The target is the CRISPR type III-B/RAMP module-associated protein Cmr5, from Thermotogota.

Target sequence: MPTSLELAQWAKKRVNINQDKGTEYKQLVKGLGAMIIQNGLLGTLLYLKAKSKPHHLAVMEDIFEFLKSKGVPNPQNLQFSEEKYLRLTSEVLEMNKWLRRYADILIESKDEGGRDDKRRRVQ

Starting binder: SEEDRFLESMIEFLERNPPQRRRFLRFFRRGDFGDDDDDDDDDDDDDDFKRLFSRIVREVRRRQRRRQ

Backbone model:
């Protein structure tokens, strides 16, 4: 139903909202897909709730806002059929690919890479 | 609390969805939490998750026994 452009624009907005969560948010979304594949969406949500640091709650909200956009108005109540749950899990995985991309673009690492540093070695 | 409400929602979902309940219990039984033995190291991230996970599994099993 959603196009790749719509999903990308949605993910960009989420990353902008969470930009103040910094590197911790960036690292979490980079590993989120593997976590969902290994633990399922429920296990992943449980992990995020158990940790409850600001970046964990931010990613949990990203997932819940995404589910709302898919027609699930109160996703924290987990009122899904199994078929819907499996479908939504796959869609969260697709959404996360865009979160990873935009987090990589929009959130700077503390280590900054080295793109400007080598200019000092002119001789 | 919000945590208690969320955990209750998970328990109810698992009760309603046997295939997902079996998957969830399989993770607990396997110990798929990356257990390097006795890595009781300072990082208590795993402890928080394991505690809530174990709580859910015990309650799901308790409610299953009551239904029999």
């Amino acid at each position: 139903m959603p196009t790749s452009l719509e999903l990308a624009q949605w993910a960009k907005k989420r990353v902008n909202i969470n930009q103040d969560k910094g590197t911790e948010y960036k690292q979490l979304v980079k590993g989120l897909g593997a976590m969902i594949i290994q633990n399922g969406l429920l296990g992943t949500l449980l992990y995020l709730k158990a940790k409850s640091k600001p970046h964990h709650l931010a990613v949990m909200e990203d997932i819940f806002e995404f589910l709302k956009s898919k027609g699930v108005p109160n996703p924290q109540n987990l009122q899904f059929s199994e078929e819907k749950y499996l479908r939504l899990t796959s869609e969260v995985l697709e959404m996360n690919k865009w979160l990873r991309r935009y987090a990589d673009i929009l959130i700077e690492s503390k280590d900054e890479g080295g793109r400007d540093d080598k200019r000092r070695r002119v001789q | 609390s919000e945590e208690d409400r969320f955990l209750e929602s998970m328990i109810e979902f698992l009760e309603r969805n046997p295939p997902q309940r079996r998957r969830f219990l399989r993770f607990f039984r396997r110990g798929d939490f990356g257990d390097d033995d006795d890595d009781d190291d300072d990082d208590d991230d795993d402890d928080d998750f394991k505690r809530l996970f174990s709580r859910i599994v015990r309650e799901v099993r308790r409610r299953q026994r009551r239904r029999q």

Every structure and binding outcome here is computed rather than measured.

Q: What does Glu2Asp/Phe49Leu do to the starting binder?

A: It ranks worse, so the start remains the parent sequence. Leu49 still meets target Leu46 and Tyr47 and adds Ala50, while position 2 only grazes the target either way. The aromatic ring may fill this surface better, but the contacts show no clear loss.

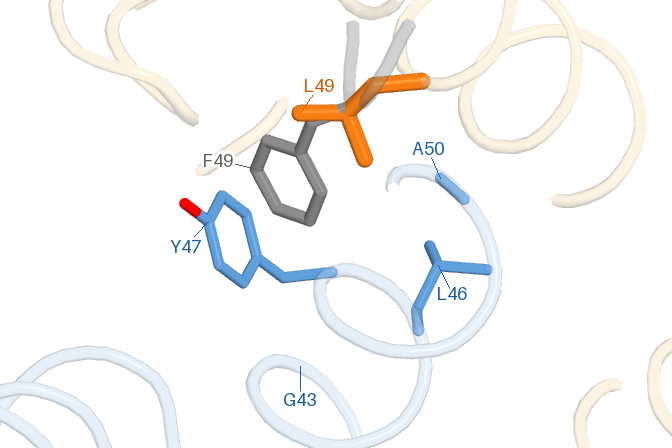
Phe49Leu near target Leu46, Tyr47 and Ala50, with the old side chain gray, the new one orange and target residues blue. Throughout, dashed lines are the polar contacts of just the one model drawn; the discussion ignores those that don't recur across predictions.

Q: How does Phe6Leu/Phe27Ile/Gly34Asn fare?

A: Computed binding goes up, making this the parent sequence. Leu6 keeps target Lys49 but releases Leu45 and Met60; Ile27 keeps target Asn39 but releases Gln38. Asn34 has no lasting partner. Smaller side chains may let the helices settle, since binder Ser9 gains a hydrogen bond to target Gln76's backbone and binder Phe24 reaches target Leu42.

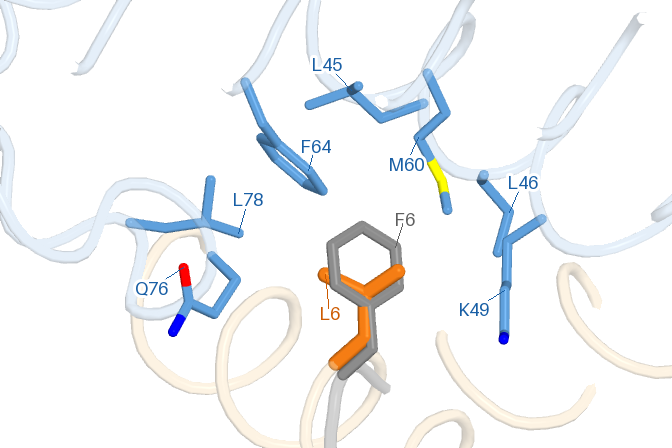
Phe6Leu beside target Leu45, Lys49 and Met60.

Q: What about Glu12Met/Asn17Pro?

A: This candidate ranks far worse, with no reliable predicted placement. Glu12 had no steady partner, but loop residue Asn17 hydrogen-bonded to target Glu82's backbone. Proline cannot donate that bond and may distort the turn.

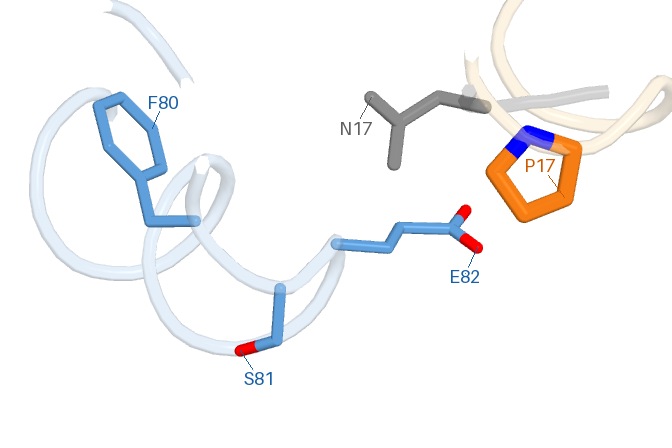
Asn17Pro near target Phe80, Ser81 and Glu82.

Q: Where does Met10Tyr/Asn17Gln/Asp45Glu land?

A: Far below the parent sequence, with its position uncertain. Met10 nestled among target Leu42, Leu45, Leu46 and Leu78, where a rigid, polar-tipped tyrosine may not fit. The other mutations lengthen side chains that engaged target Glu82, Lys51 and Lys53, and could also contribute.

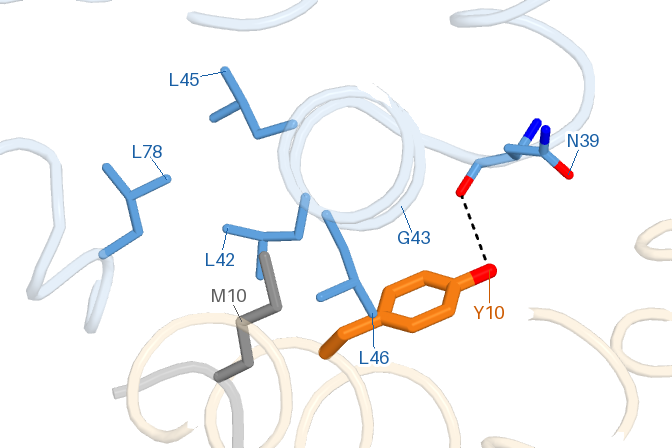
Met10Tyr among target Leu42, Leu45, Leu46 and Leu78.

Q: What follows from Phe13Val/Arg23Asn/Ile27Tyr?

A: Binding is far less likely, by the model, and no dependable complex emerges. Valine probably cannot span target Leu42 and Tyr85 as Phe13 did, and asparagine may fall short of Arg23's hydrogen bond to target Ile37's backbone. Tyr27 also adds bulk where isoleucine met target Asn39.

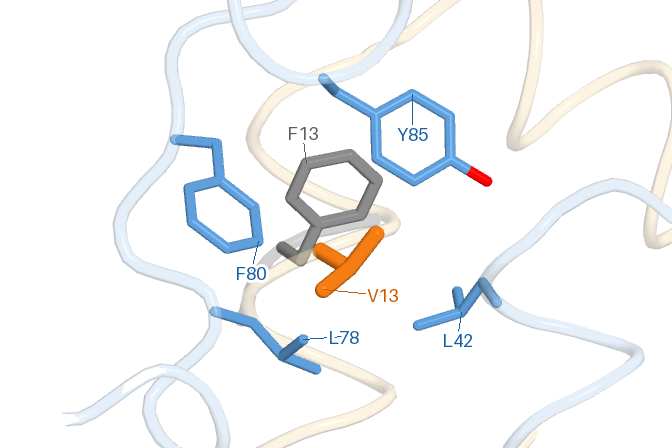
Phe13Val, overlaid on the earlier pose, near target Leu42 and Tyr85.

Q: And Leu6Arg/Leu52Ile/Phe53Leu?

A: Computed binding drops sharply, leaving the docking unresolved. Arginine would bring positive charge beside target Lys49, while the other mutations reshape the third helix's cover over target Leu46. Either could be costly.

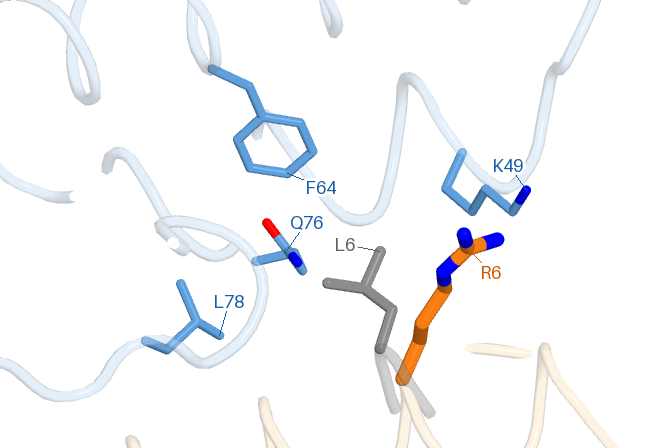
Leu6Arg, overlaid on the earlier pose, near target Lys49 and Phe64.

Q: How does Ile27Lys/Phe49Asp compare?

A: It ranks far worse and cannot be placed with confidence. Phe49 lay against target Leu46, Tyr47 and Ala50, a largely nonpolar patch where burying aspartate is probably expensive. Lysine also replaces the hydrophobic side chain that met target Asn39.

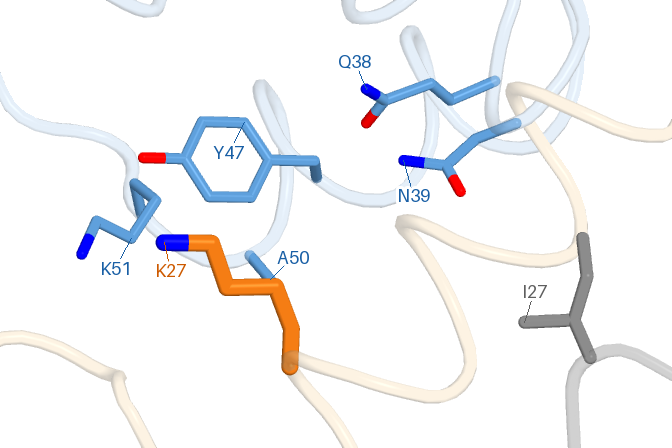
Ile27Lys, overlaid on the earlier pose, with target Gln38 and Asn39.

Q: What happens with Ser9Gln/Asn17Leu/Asp46Glu?

A: The candidate scores far below the parent sequence, without a trustworthy pose. Glutamine may crowd the spot Ser9 occupied against target Asn77 and Leu78, and leucine cannot reproduce Asn17's hydrogen bond. Binder Asp46 had no stable contact to lose.

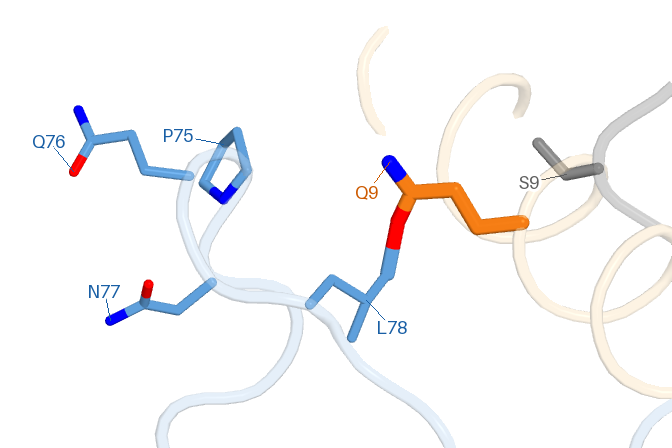
Ser9Gln beside target Gln76, Asn77 and Leu78.

Q: What does Ser9Val/Arg23His/Phe49Ile do?

A: It is predicted to bind far more weakly. Val9 loses the hydrogen bond to target Gln76, His23 bonds to the backbone of target Gln38 instead of Ile37, and Ile49 leaves target Leu46. Binder Met10 and Leu14 also lose leucine contacts, suggesting a loosened hydrophobic center.

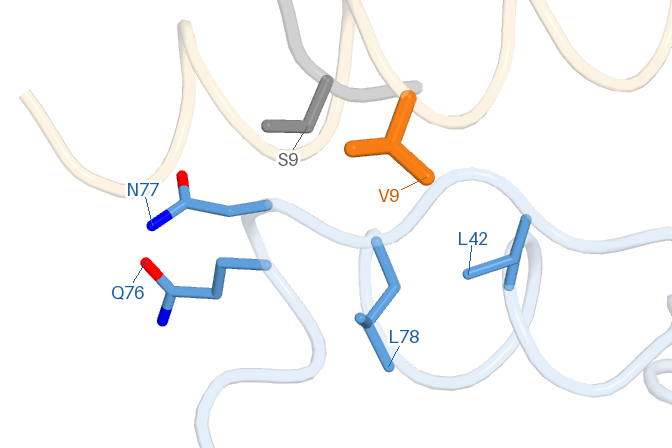
Ser9Val near target Leu42, Gln76 and Leu78.

Q: How about Asp35Phe/Asp36Gly/Asp45Gly/Asp46Asn?

A: This ranks better and becomes the parent sequence. Unlike the aspartate it replaces, loop residue Phe35 settles against target Met35, Asn39 and Tyr47; Gly36 stays free. Asp45's salt bridges disappear, but binder Asn46 and Asp40 engage target Lys51, and binder Asp38 hydrogen-bonds to target Tyr47 and His56. Recruiting the loop plausibly explains the gain.

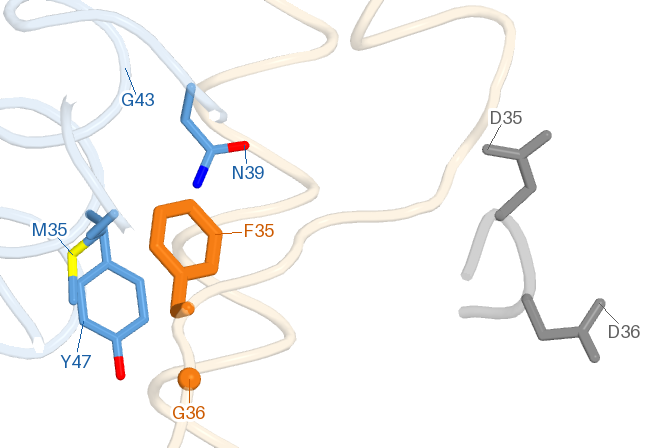
Asp35Phe/Asp36Gly near target Met35, Asn39 and Tyr47, with the old binder overlaid on the new pose.

Q: Where does Arg16Leu/Phe24Leu/Asn34Phe/Asp48Pro rank?

A: Far worse. Leu16 gives up a hydrogen bond to target Leu78's backbone, Phe34 loses one to target Gln38, and Leu24 leaves target Leu42. Proline may also disturb the third helix. New packing by binder Phe33 apparently cannot compensate.

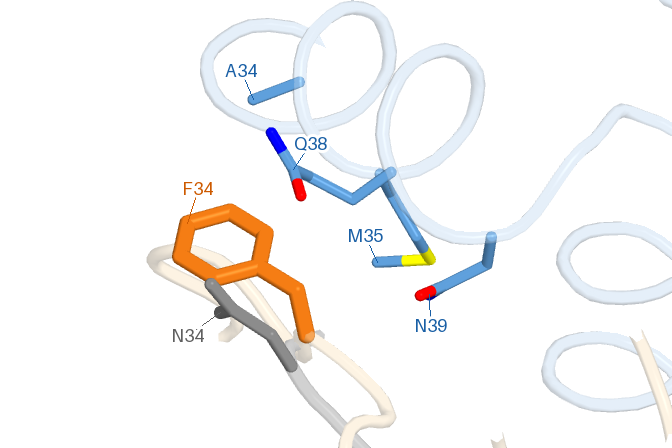
Asn34Phe beside target Ala34, Gln38 and Asn39.

Q: What comes of Met10Ile/Arg66Ala?

A: Computed binding rises, and both mutations carry forward. Ile10 retains target Leu42, Leu46 and Leu78 but not Leu45; position 66 has no steady contact either way. Compact, nonpolar isoleucine may suit these leucines better than flexible methionine or bulky tyrosine, though its effect is not isolated.

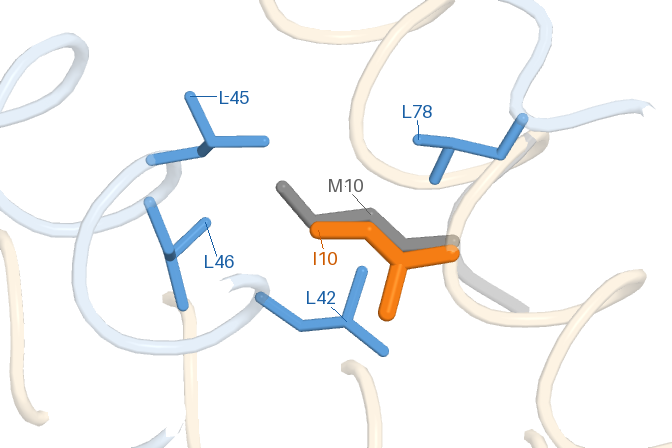
Met10Ile among target Leu42, Leu45, Leu46 and Leu78.

Q: And Ser9Ala/Leu25Ile/Asp48Lys?

A: It scores above the parent sequence and replaces it. Ala9 sacrifices the hydrogen bond but still fits against target Asn77 and Leu78. Given the glutamine and valine candidates, small size may matter most here, and alanine also favors helices. Lys48 rests more fully on target Ala50 than aspartate did, while Ile25 stays off the interface.

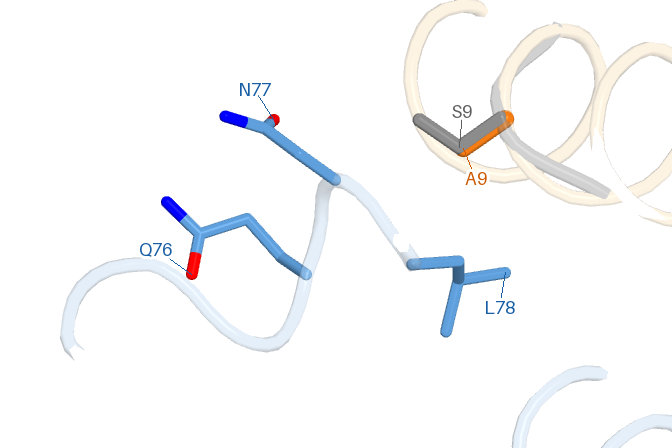
Ser9Ala beside target Gln76, Asn77 and Leu78.

Q: What is the effect of Glu2Thr/Phe13Pro/Arg16Lys?

A: Predicted binding falls steeply. Thr2 loses the salt bridge to target Lys49, Pro13 abandons target Leu42, Phe80 and Tyr85, and Lys16 misses target Leu78's backbone. Proline probably disrupts the first helix, since binder Glu3 and Ala9 lose contacts too.

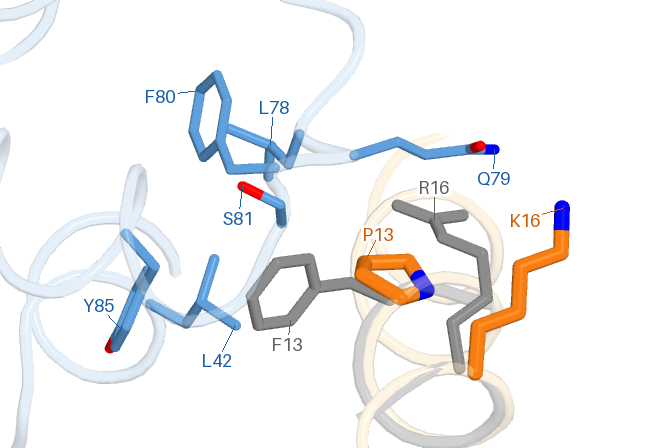
Phe13Pro/Arg16Lys near target Leu42, Leu78, Phe80 and Tyr85.

Q: How does Glu2Arg/Ile27Val/Phe33Ile perform?

A: It ranks worse. Arg2 replaces the salt bridge to target Lys49 with a possibly repulsive like charge. Val27 still reaches target Asn39, but Ile33 loses phenylalanine's contact there.

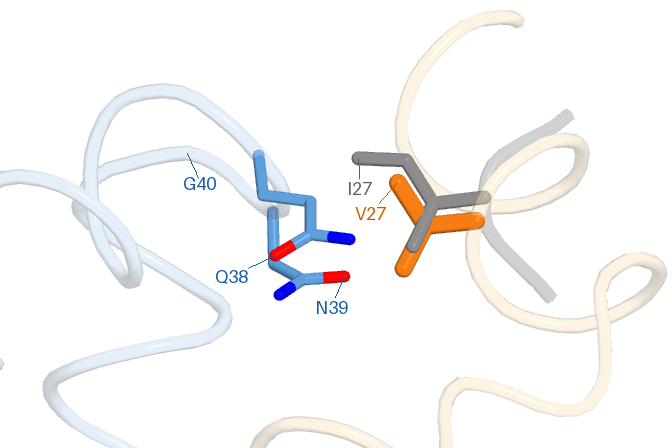
Ile27Val beside target Gln38, Asn39 and Gly40.

Q: What about Asp38Val/Gly45Tyr/Asn46Ile?

A: The model finds it less likely to bind. Valine cannot make Asp38's hydrogen bonds to target Tyr47, His55 and His56, and Ile46 loses the bond to target Lys51. Tyr45 leans on that lysine, seemingly too little to offset these losses.

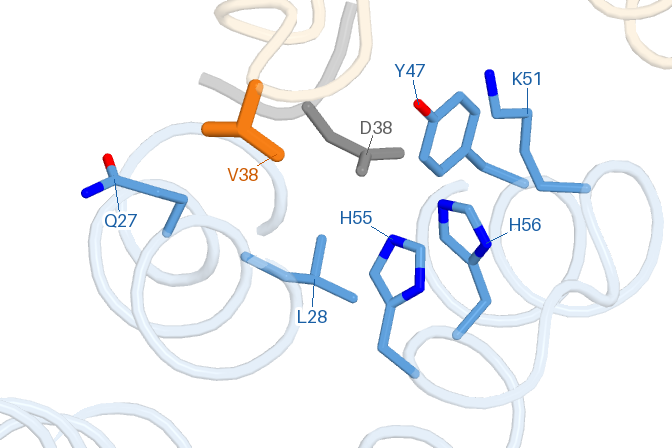
Asp38Val near target Gln27, Tyr47, His55 and His56.

Q: How does Leu7Glu/Phe35Met/Asp38Leu turn out?

A: Computed binding goes down. Glu7 loses leucine's contact with target Leu46, while binder Met35 keeps target Tyr47. Leu38 lies against target Leu28, Gly31 and Met35, but this packing may be a poor substitute for aspartate's hydrogen bonds.

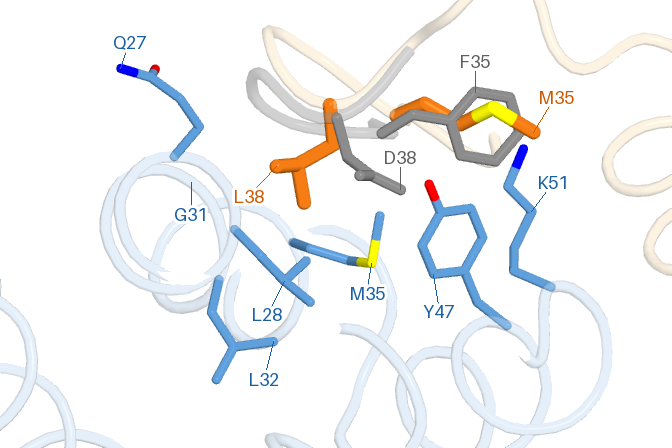
Asp38Leu/Phe35Met near target Leu28, Gly31, Met35 and Tyr47.

The best design is the candidate that adds Ser9Ala/Leu25Ile/Asp48Lys to the earlier retained mutations. It ranks far better than the start, with a confidently predicted interface.

Final binder: SEEDRLLEAIIEFLERNPPQRRRFIRIFRRGDFNFGDDDDDDDDGNDKFKRLFSRIVREVRRRQRARQ

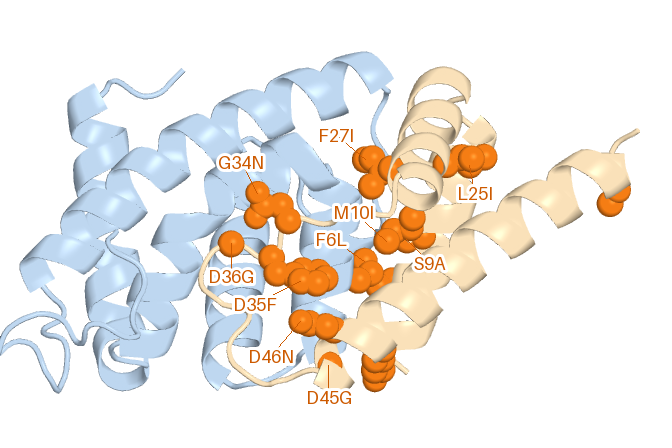
The final complex, with the target pale blue, the binder pale orange and side chains that differ from the start as orange spheres.

The predictions favor a hydrophobic center over target Leu42, Leu46, Tyr47, Leu78 and Tyr85. The binder supplies aliphatic Leu7, Ile10, Leu14, Leu52 and Ile56, aromatic Phe13, Phe49 and Phe53, and a small residue at position 9, flanked by medium-sized Leu6 and Ile27.

Around that center, they favor specific polar partners: binder Glu2 for target Lys49, Arg16 and Arg23 for the target backbone, Asn17 for target Glu82, Asn34 for target Gln38, Asn46 for target Lys51, and Asp38 for target Tyr47, His55 and His56.

Because the mutations come in groups, each preference is an inference. Still, the predictions argue against proline in the binder's contacting helices, larger residues at 9, tyrosine at 10, smaller replacements for the central phenylalanines, charges on the hydrophobic face and nonpolar residues at 38.